# Tuning an antibody interface against YbaQ

The starting design is an antibody Fv set against YbaQ, a putative bacterial helix-turn-helix transcriptional regulator.

Target sequence: MIPENRIPSHPGKILKEEFLDELGVSQVAFAAHIKVPVQRVNEIVRGKRGITSDTAWLLAQALDTTPEFWLNLQGTYDLALNRPERRIEKLRMAS

Starting design: VH: QVQLVQSGAEVKKPGASVKVSCKASGYNFIFYRIHWVRQAPGQGLEWMGYIGLKPSYIKYAQNFQDRVTMTRDTSISTAYMELSRLRSDDTAVYYCARSSLPASKFGMDYWGQGTTVTVSS VL: DIVMSQSPSSLSASVGDRVTITCKSSQSLFDDYYPNDGLAWYQQKPGKSPKLLIYWASTRASGVPDRFSGSGSGTDFTLTISSLQPEDFATYYCQQARSGFTFGQGTKLEIK

Modelled complex:
């Protein structure tokens, strides 16, 4: 469900606060473990980089989640952030 | 296979303490929190608390906060729940259950078999 | 503390029936971090441990048949079994996960 009056947390905040902090793993160590530059992890954690399917698979393997967990969080965040100003009518077909 | 195997049944007198163990296997113990839930005979489920990997990730239900202690030993993949100052209404089956690190989101997907604790005067 | 109230306390139904069980929380279950409400449903058969059916109000757990569905948001939630099977006769619990992890009192579903 997409919240109507707020933006849910970026999945990077969840990565930091619900996983890395509890596990006691630094962003440097985590980046090394999943074999990506530490800047990529830092940008995700800071909400400056979204989670793509590639990243979702890396996170899923490293943290024992599904990749869908991360993609669904990212998708909901993006949709809440980008609610349209304009209404588009449904396509209509001649019967 | 994910398994949570609990210690055996206990019979206690009022005022005593009980410590129930929950040994995990078939998964990486550090990625999951362990909850404790009890069920008195003929009654519903009552959440007691959970323990995460670090002390700041322990939470007790208000009703148990001054009597319950939860610990874990990652070297043997085992969690413990100790309930002190037992009363007859603490007679119940005590379950351990796991949830992922964002425990509030995924529910408790695997449960131990339960440990019957009987407190008799 | 968040109080969870289930309705009904028990019901009788026949194989093939559509059944709904409701759960009401004393406070909103909107989560501070996640877009989904922290609400789960469990099934428990006599002498057995509970089994997770639904989490995040509407997401089926792995291996749960699609006849089970969850709906609702905020304070009002529903578990629906679209076509009752013989193995579905059990007690059902809702559980909030917004603040603590309190359970509803349970709903016993019996064969008619």
């Amino acid at each position: 469900m997409i919240p109507e009056n707020r933006i849910p947390s970026h999945p990077g905040k969840i990565l930091k606060e619900e996983f890395l902090d509890e596990l006691g793993v630094s962003q440097v160590a985590f980046a090394a473990h999943i074999k990506v530059p530490v800047q990529r992890v830092n940008e995700i954690v800071r909400g400056k980089r979204g989670i793509t399917s590639d990243t979702a698979w890396l996170l899923a393997q490293a943290l024992d989640t599904t990749p869908e967990f991360w993609l669904n969080l990212q998708g909901t965040y993006d949709l809440a952030l980008n609610r349209p100003e304009r209404r588009i009518e449904k396509l209509r077909m001649a019967s | 296979q994910v398994q949570l195997v609990q210690s055996g049944a206990e019979v206690k007198k009022p005022g005593a303490s009980v410590k129930v163990s929950c040994k995990a296997s078939g998964y990486n113990f550090i990625f999951y929190r362990i909850h404790w839930v009890r069920q008195a005979p003929g009654q519903g489920l009552e959440w007691m608390g959970y323990i995460g990997l670090k002390p700041s990730y322990i939470k007790y239900a208000q009703n148990f906060q001054d009597r319950v202690t939860m610990t874990r030993d990652t070297s043997i993949s085992t969690a413990y729940m100790e309930l002190s100052r037992l009363r007859s209404d603490d007679t119940a089956v005590y379950y351990c259950a796991r949830s992922s690190l964002p425990a509030s989101k995924f529910g408790m997907d695997y449960w131990g078999q339960g440990t019957t604790v009987t407190v008799s005067s | 503390d968040i109080v969870m109230s289930q309705s009904p306390s028990s019901l009788s139904a026949s194989v093939g029936d559509r059944v709904t069980i409701t759960c009401k929380s004393s406070q909103s279950l909107f989560d501070d971090y996640y877009p989904n409400d922290g609400l789960a449903w469990y099934q428990q058969k006599p002498g057995k441990s509970p089994k997770l059916l639904i989490y995040w109000a509407s997401t089926r757990a792995s291996g749960v048949p699609d006849r089970f569905s969850g709906s609702g948001s905020g304070t009002d939630f529903t578990l629906t079994i679209s076509s009752l099977q013989p193995e579905d006769f059990a007690t059902y619990y809702c559980q909030q996960a917004r603040s603590g992890f309190t359970f509803g009192q349970g709903t016993k579903l019996e064969i008619k």

All structures and binding effects here are computed, not measured. Numbering is sequential along each chain; binder residues carry a VH or VL label, and unlabelled residues belong to the target.

The VH loops cover a hydrophobic patch formed by target Phe19, Leu23, Leu63 and Phe69, while VH Arg33 forms a salt bridge with Glu22 at its acidic rim. CDR-L1 lies across the target's N-terminal loop and the helix that follows. Each round makes substitutions in the running best, initially this design.

## The hydrophobic patch and its rim

Round 1 combines VH F31Y/VL Y34N. VH Phe31, in CDR-H1, rests on Leu23, Leu63 and Asp64. VL Tyr34, in CDR-L1, touches Ile14, Phe69 and Leu73, and its backbone hydrogen-bonds to Arg6. In the prediction, the pair appears to compromise binding severely, and it is dropped. The variant cannot be placed reliably on the target, so no contacts explain the loss, and neither substitution can be singled out.

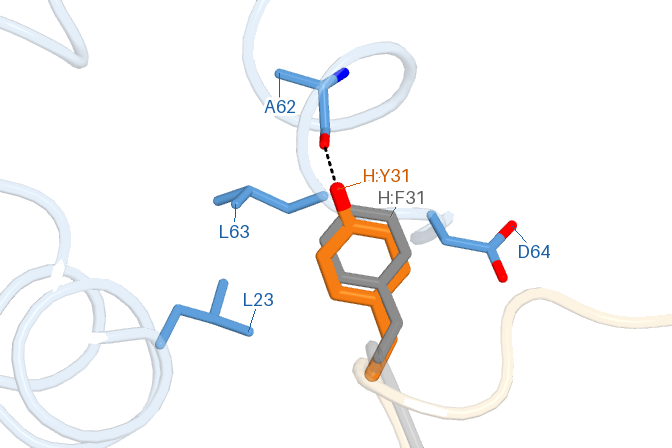
VH F31Y near target Leu23, Leu63 and Asp64, with the old side chain gray, the new one orange and target residues blue. Here and below, any dashes link polar atoms that lie close in one sampled model; the text goes by what most predictions agree on, which may be fewer bonds.

Round 2 tries VH F106S in CDR-H3, replacing a ring that leans on Phe69. The computation places it level with the running best, which stays. The serine makes no lasting target contact, suggesting that this ring pairing is dispensable.

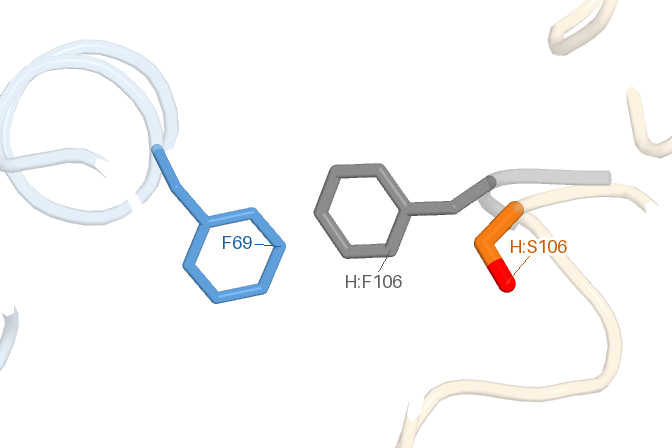
VH F106S beside target Phe69.

Round 3 makes VH F31I/Y57H, changing the ring on Leu23, Leu63 and Asp64 and a CDR-H2 tyrosine that touches Glu22. The variant shows poorer predicted binding and is set aside. VH Ile31 keeps both leucines but misses Asp64. VH His57 gains a hydrogen bond to the Glu22 backbone, while VH Leu53 loses its bond to that residue. Reduced coverage or the rearranged rim could be responsible.

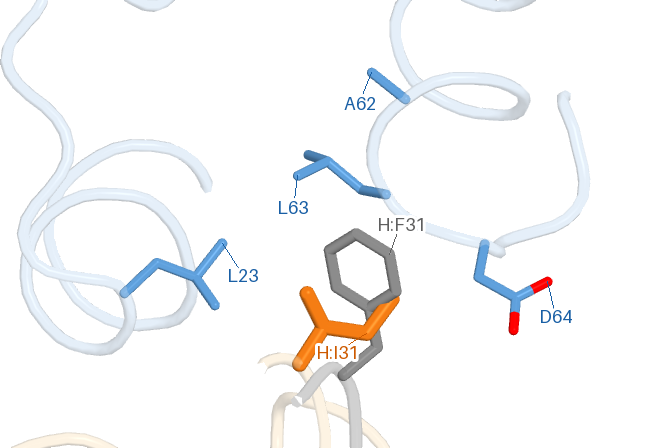
VH F31I with target Leu23, Ala62, Leu63 and Asp64.

Round 4 introduces VH P102G/S104E in CDR-H3. The proline lies against Phe19 and Phe69, whereas the serine has no stable partner. Predicted binding is up, and both substitutions are carried forward.

VH Gly102 only grazes the target. VH Glu104 settles against Thr65, Thr66 and Phe69, hydrogen-bonding to both the backbone and side chain of Thr66. VH Arg33 adds a salt bridge to Glu18, and VH Phe106 leaves Phe69. Glycine may let the loop relax, and a carboxylate suits threonine's hydrogen-bond donors, but the credit belongs to the pair.

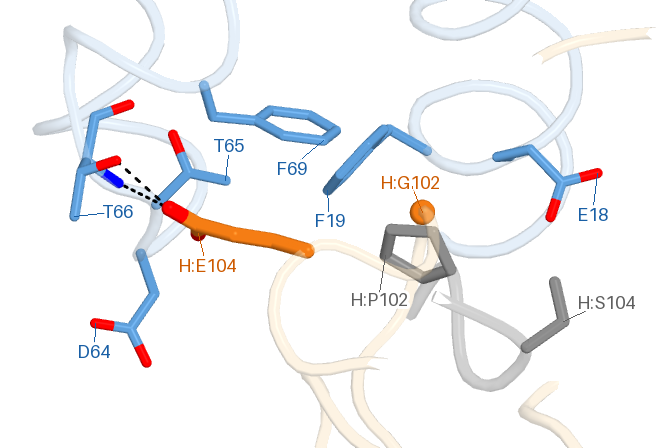
VH P102G/S104E among target Glu18, Phe19, Thr65, Thr66 and Phe69.

Round 5 tests VH K54R in CDR-H2, where lysine brushes Asp21, Glu22 and Gly24. Modelled association is on par with the running best, so lysine stays. Arginine hydrogen-bonds to the Asp21 backbone and lies against Glu22 and Gly24, but VH Leu53 loses its packing against Glu22. These changes may cancel.

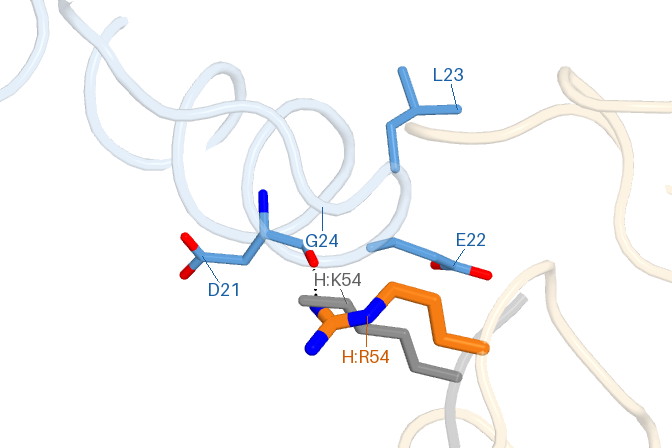
VH K54R beside target Asp21, Glu22 and Gly24.

Round 6 makes VH F31V alone, shrinking the side chain that spans Leu23, Leu63 and Asp64. The result is expected to be a looser binder and is not kept. Valine reaches only Leu63, and the salt bridge from VH Arg33 to Glu18 disappears, although VH Tyr32 picks up Asp64. Hydrophobic character alone seems insufficient here without the ring's reach.

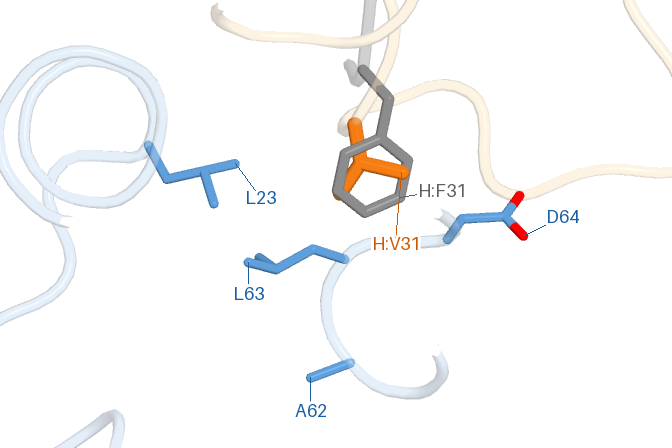
VH F31V with target Leu23, Leu63 and Asp64.

## The N-terminal loop and the threonine pair

Round 7 tries VL P35F in CDR-L1. The proline touches Pro3 and Thr76, with a backbone hydrogen bond to Arg6. In the prediction, the substitution appears to boost binding, and it joins the running best.

The new ring contacts Ile2, Pro3, Arg6, Pro8 and Thr76. Nearby, VL Asp32 gains a salt bridge to Arg6 as VL Asp31 loses its backbone bond there, and VL Tyr33 gains a hydrogen bond to Glu18. The larger side chain probably buries more of the loop's nonpolar surface.

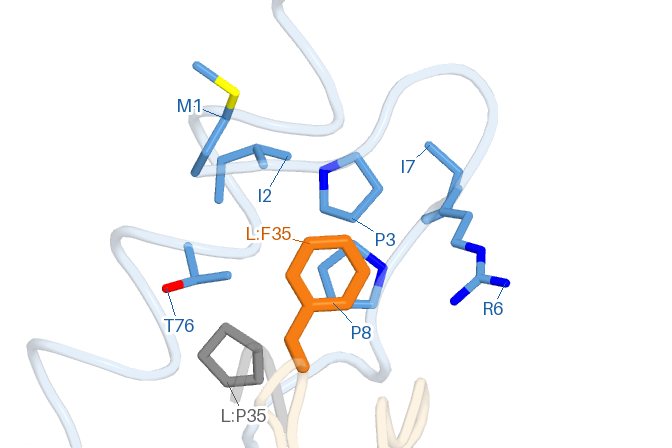
VL P35F among target Ile2, Pro3, Arg6, Pro8 and Thr76.

Round 8 removes two charges with VH E104A/VL D32N. The glutamate holds Thr65, Thr66 and Phe69, and the aspartate pairs with Arg6. The computation puts the variant level with the running best, and it is not adopted. VH Ala104 has no persistent contact, while VL Asn32 bonds to the Ile7 backbone instead. Either the lost interactions contribute little or the new ones compensate.

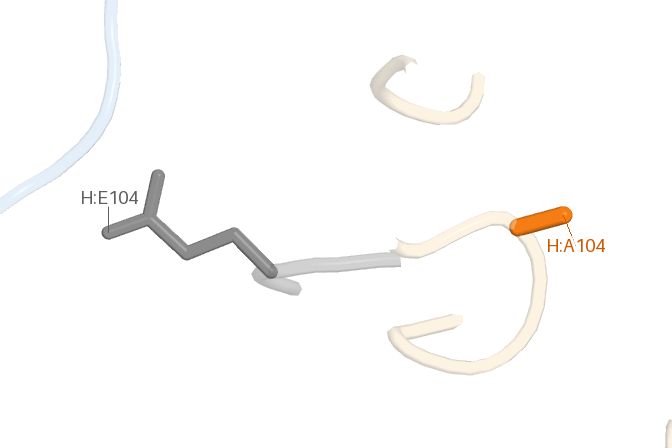
VH E104A, with the old binder laid onto the new pose and no target residue close enough to draw.

## Along the target's helices

Round 9 adds one hydroxyl and removes another with VH F31Y/Y57F. VH Phe31 covers Leu23, Leu63 and Asp64; VH Tyr57 now touches Asp21 and Glu22 and hydrogen-bonds to the Glu17 backbone. The variant shows poorer computed binding and is discarded. VH Tyr31 keeps the old contacts and adds a bond to the Ala62 backbone, but VH Phe57 cannot bond to Glu17, and other rim contacts fall away. The cost could come from that lost bond, from accommodating the new hydroxyl, or from both.

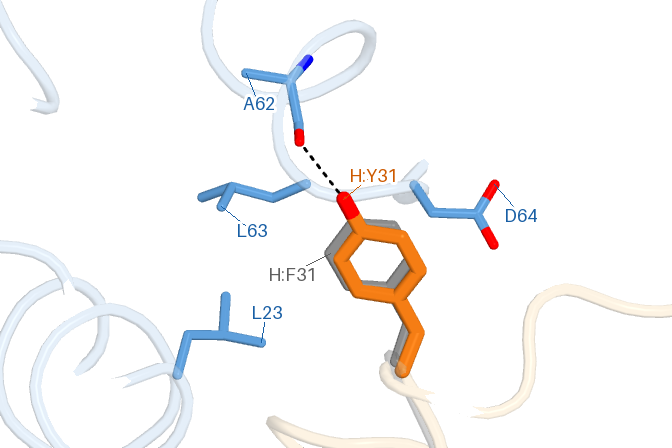
VH F31Y beside target Leu23, Ala62, Leu63 and Asp64.

Round 10 tests VL Y33R in CDR-L1. The tyrosine lies along Lys13, Ile14 and Glu18 and hydrogen-bonds to Glu17 and Glu18. Predicted binding is flat, so tyrosine remains. Arginine forms a salt bridge with Glu18 and a backbone-to-backbone bond with Ser9. Charge pairing on this acidic helix plausibly makes up for the lost ring packing.

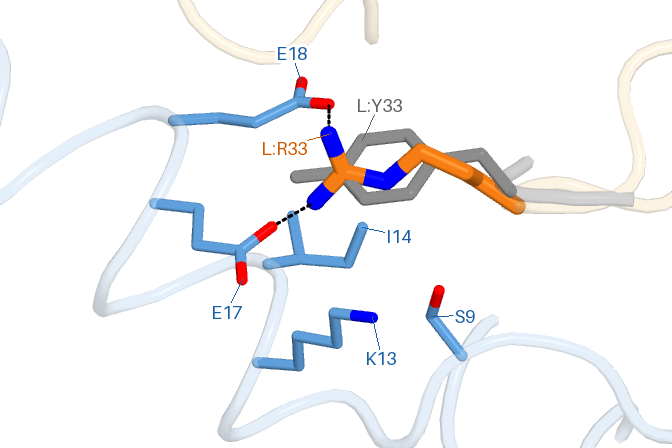
VL Y33R with target Ser9, Lys13, Ile14, Glu17 and Glu18.

Round 11 makes VH G102L, where glycine skims Glu18, Phe19 and Phe69. Modelled association is strongly disfavored relative to the running best, and glycine stays. Leucine contacts all those residues plus Ile14, yet VH Glu104 loses Thr65 and its bond to the Thr66 backbone, and VH Tyr57 loses Asp21. The bulk probably displaces neighboring parts of the binder: a residue can gain contacts while the interface as a whole suffers.

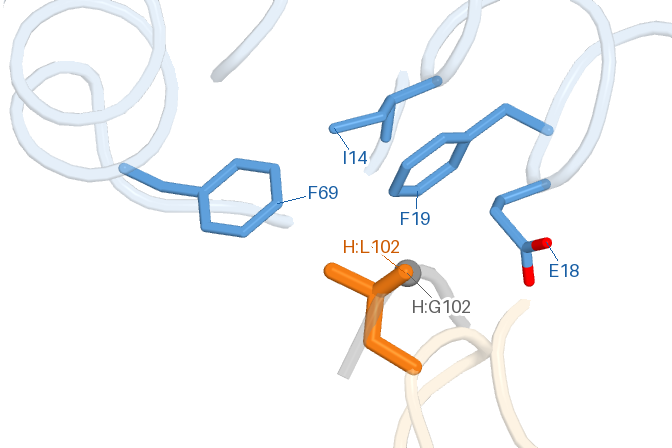
VH G102L among target Ile14, Glu18, Phe19 and Phe69.

Round 12 combines VH G102H/VL Y33M, changing the same lightly engaged glycine and the tyrosine that lies along the helix, bonded to Glu17 and Glu18. The pair is predicted to make a looser binder and is dropped. VH His102 touches Phe19 and Thr65, while VL Met33 keeps Ile14 and Glu18 without the hydrogen bonds. VH Arg33 loses its Glu18 salt bridge, and VH Leu53 lets go of Glu22. Crowding in CDR-H3 is again plausible, though methionine may contribute.

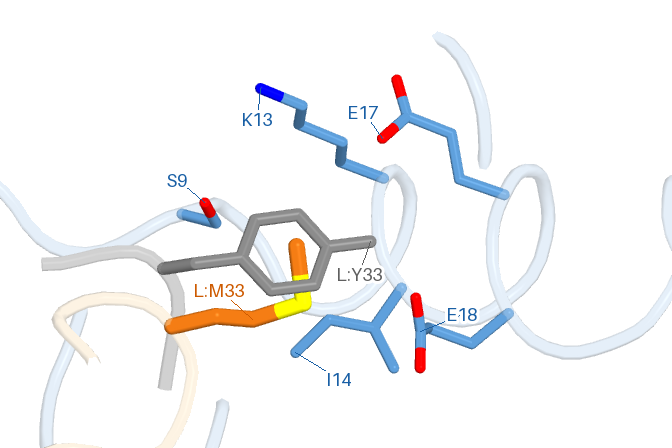
VL Y33M beside target Lys13, Ile14, Glu17 and Glu18.

## The Leu63 edge and the interface periphery

Round 13 tries VH F31N, putting a small polar group in place of the ring on Leu23, Leu63 and Asp64. As modelled, it appears to compromise binding, so phenylalanine stays. Asparagine keeps Leu63 and hydrogen-bonds to Asp64 but gives up Leu23, and VH Glu104 loses its bonds to Thr66. A polar bond seems a poor exchange for broad hydrophobic cover.

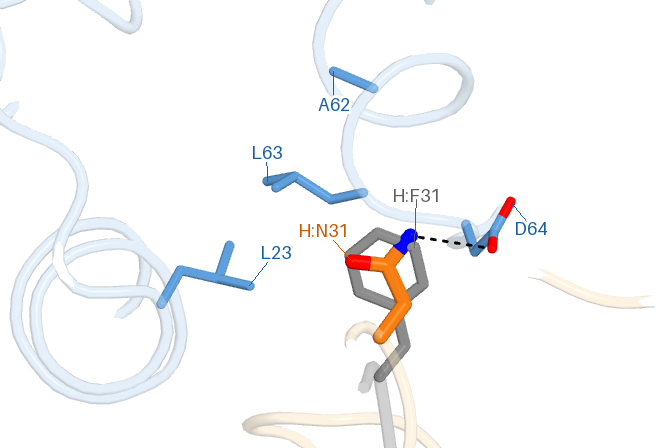
VH F31N with target Leu23, Leu63 and Asp64.

Round 14 makes VL D37N at a CDR-L1 position with no stable target contact. The prediction places it alongside the running best, which is unchanged. Asparagine also stays clear of the target, and although VL Tyr33 gains packing against Glu17, the removed charge seems to matter little.

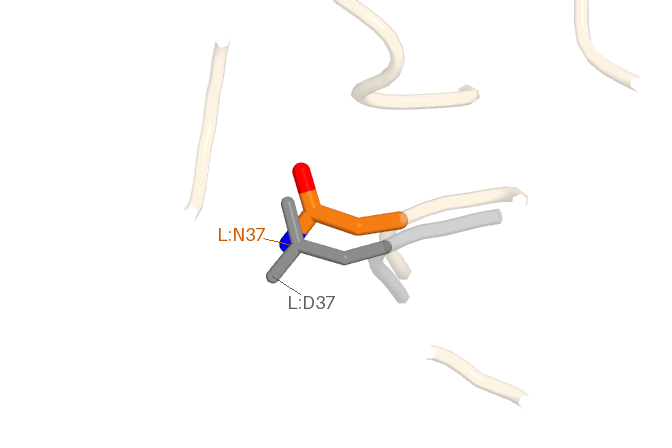
VL D37N, with no target residue near enough to draw.

Round 15 pairs VH F31Y/E104V, altering the ring on Leu23, Leu63 and Asp64 and the glutamate on Thr65, Thr66 and Phe69. The variant shows weaker predicted binding and is not kept. Tyrosine again bonds to the Ala62 backbone, while valine touches Thr65 and Phe69 but loses Thr66. Every variant carrying VH Tyr31 has fared worse, which casts suspicion on the hydroxyl, but each also carries a second substitution.

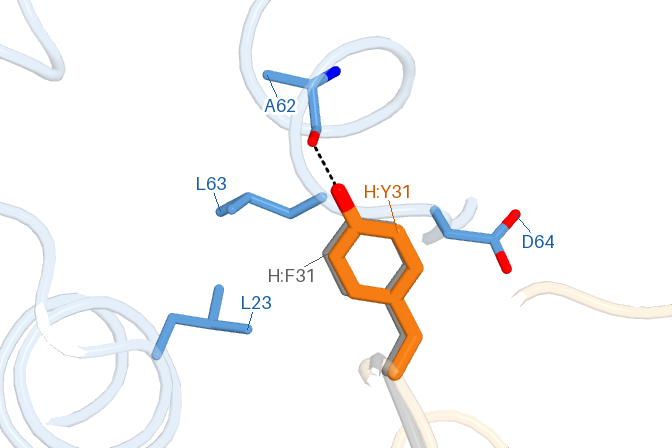
VH F31Y near target Leu23, Ala62, Leu63 and Asp64.

Round 16 tests VH K105I in CDR-H3, where lysine makes no lasting contact with the target. Computed binding is up, and the substitution is kept. Isoleucine has no steady partner either, so the contacts do not explain the gain. An effect on loop shape or charge is possible.

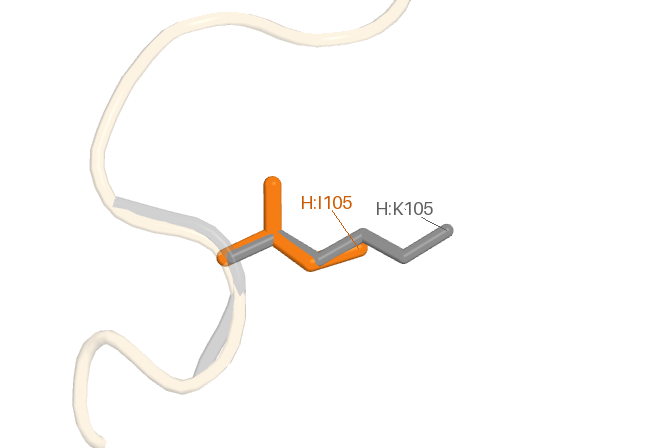
VH K105I, with no target residue close enough to draw.

## The whole interface

The best design overall carries VH P102G/S104E/K105I and VL P35F. It is predicted to bind far better than the starting design, and its interface is modelled with confidence.

Final design: VH: QVQLVQSGAEVKKPGASVKVSCKASGYNFIFYRIHWVRQAPGQGLEWMGYIGLKPSYIKYAQNFQDRVTMTRDTSISTAYMELSRLRSDDTAVYYCARSSLGAEIFGMDYWGQGTTVTVSS VL: DIVMSQSPSSLSASVGDRVTITCKSSQSLFDDYYFNDGLAWYQQKPGKSPKLLIYWASTRASGVPDRFSGSGSGTDFTLTISSLQPEDFATYYCQQARSGFTFGQGTKLEIK

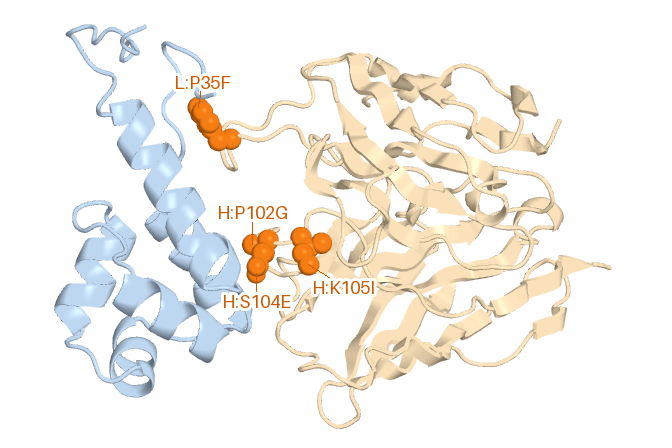
The final complex, with the target pale blue, the binder pale orange and side chains that differ from the start as orange spheres.

The predictions favor an aromatic ring at each of two sites. VH Phe31 spans Leu23, Leu63 and Asp64, and VL Phe35 covers the N-terminal loop and Thr76. Between them, VH Leu53 and VH Leu101 supply hydrophobic contact around Leu23, while VL Tyr33 and VL Tyr34 rest on Ile14.

Along the acidic rim, the favored designs offer positive charges and hydrogen-bond donors: VH Arg33 pairs with Glu18 and Glu22, VH Tyr57 bonds to the Glu17 backbone, VH position 54 takes lysine or arginine, and VL position 33 takes tyrosine or arginine.

In CDR-H3, the predictions favor glycine at VH 102 and, for unexplained reasons, isoleucine over lysine at VH 105. VH Glu104 fits Thr66 well, though its individual contribution is never isolated. The clearest things to avoid are bulk at VH 102 and smaller side chains, polar or not, at VH 31, even when they bring new contacts.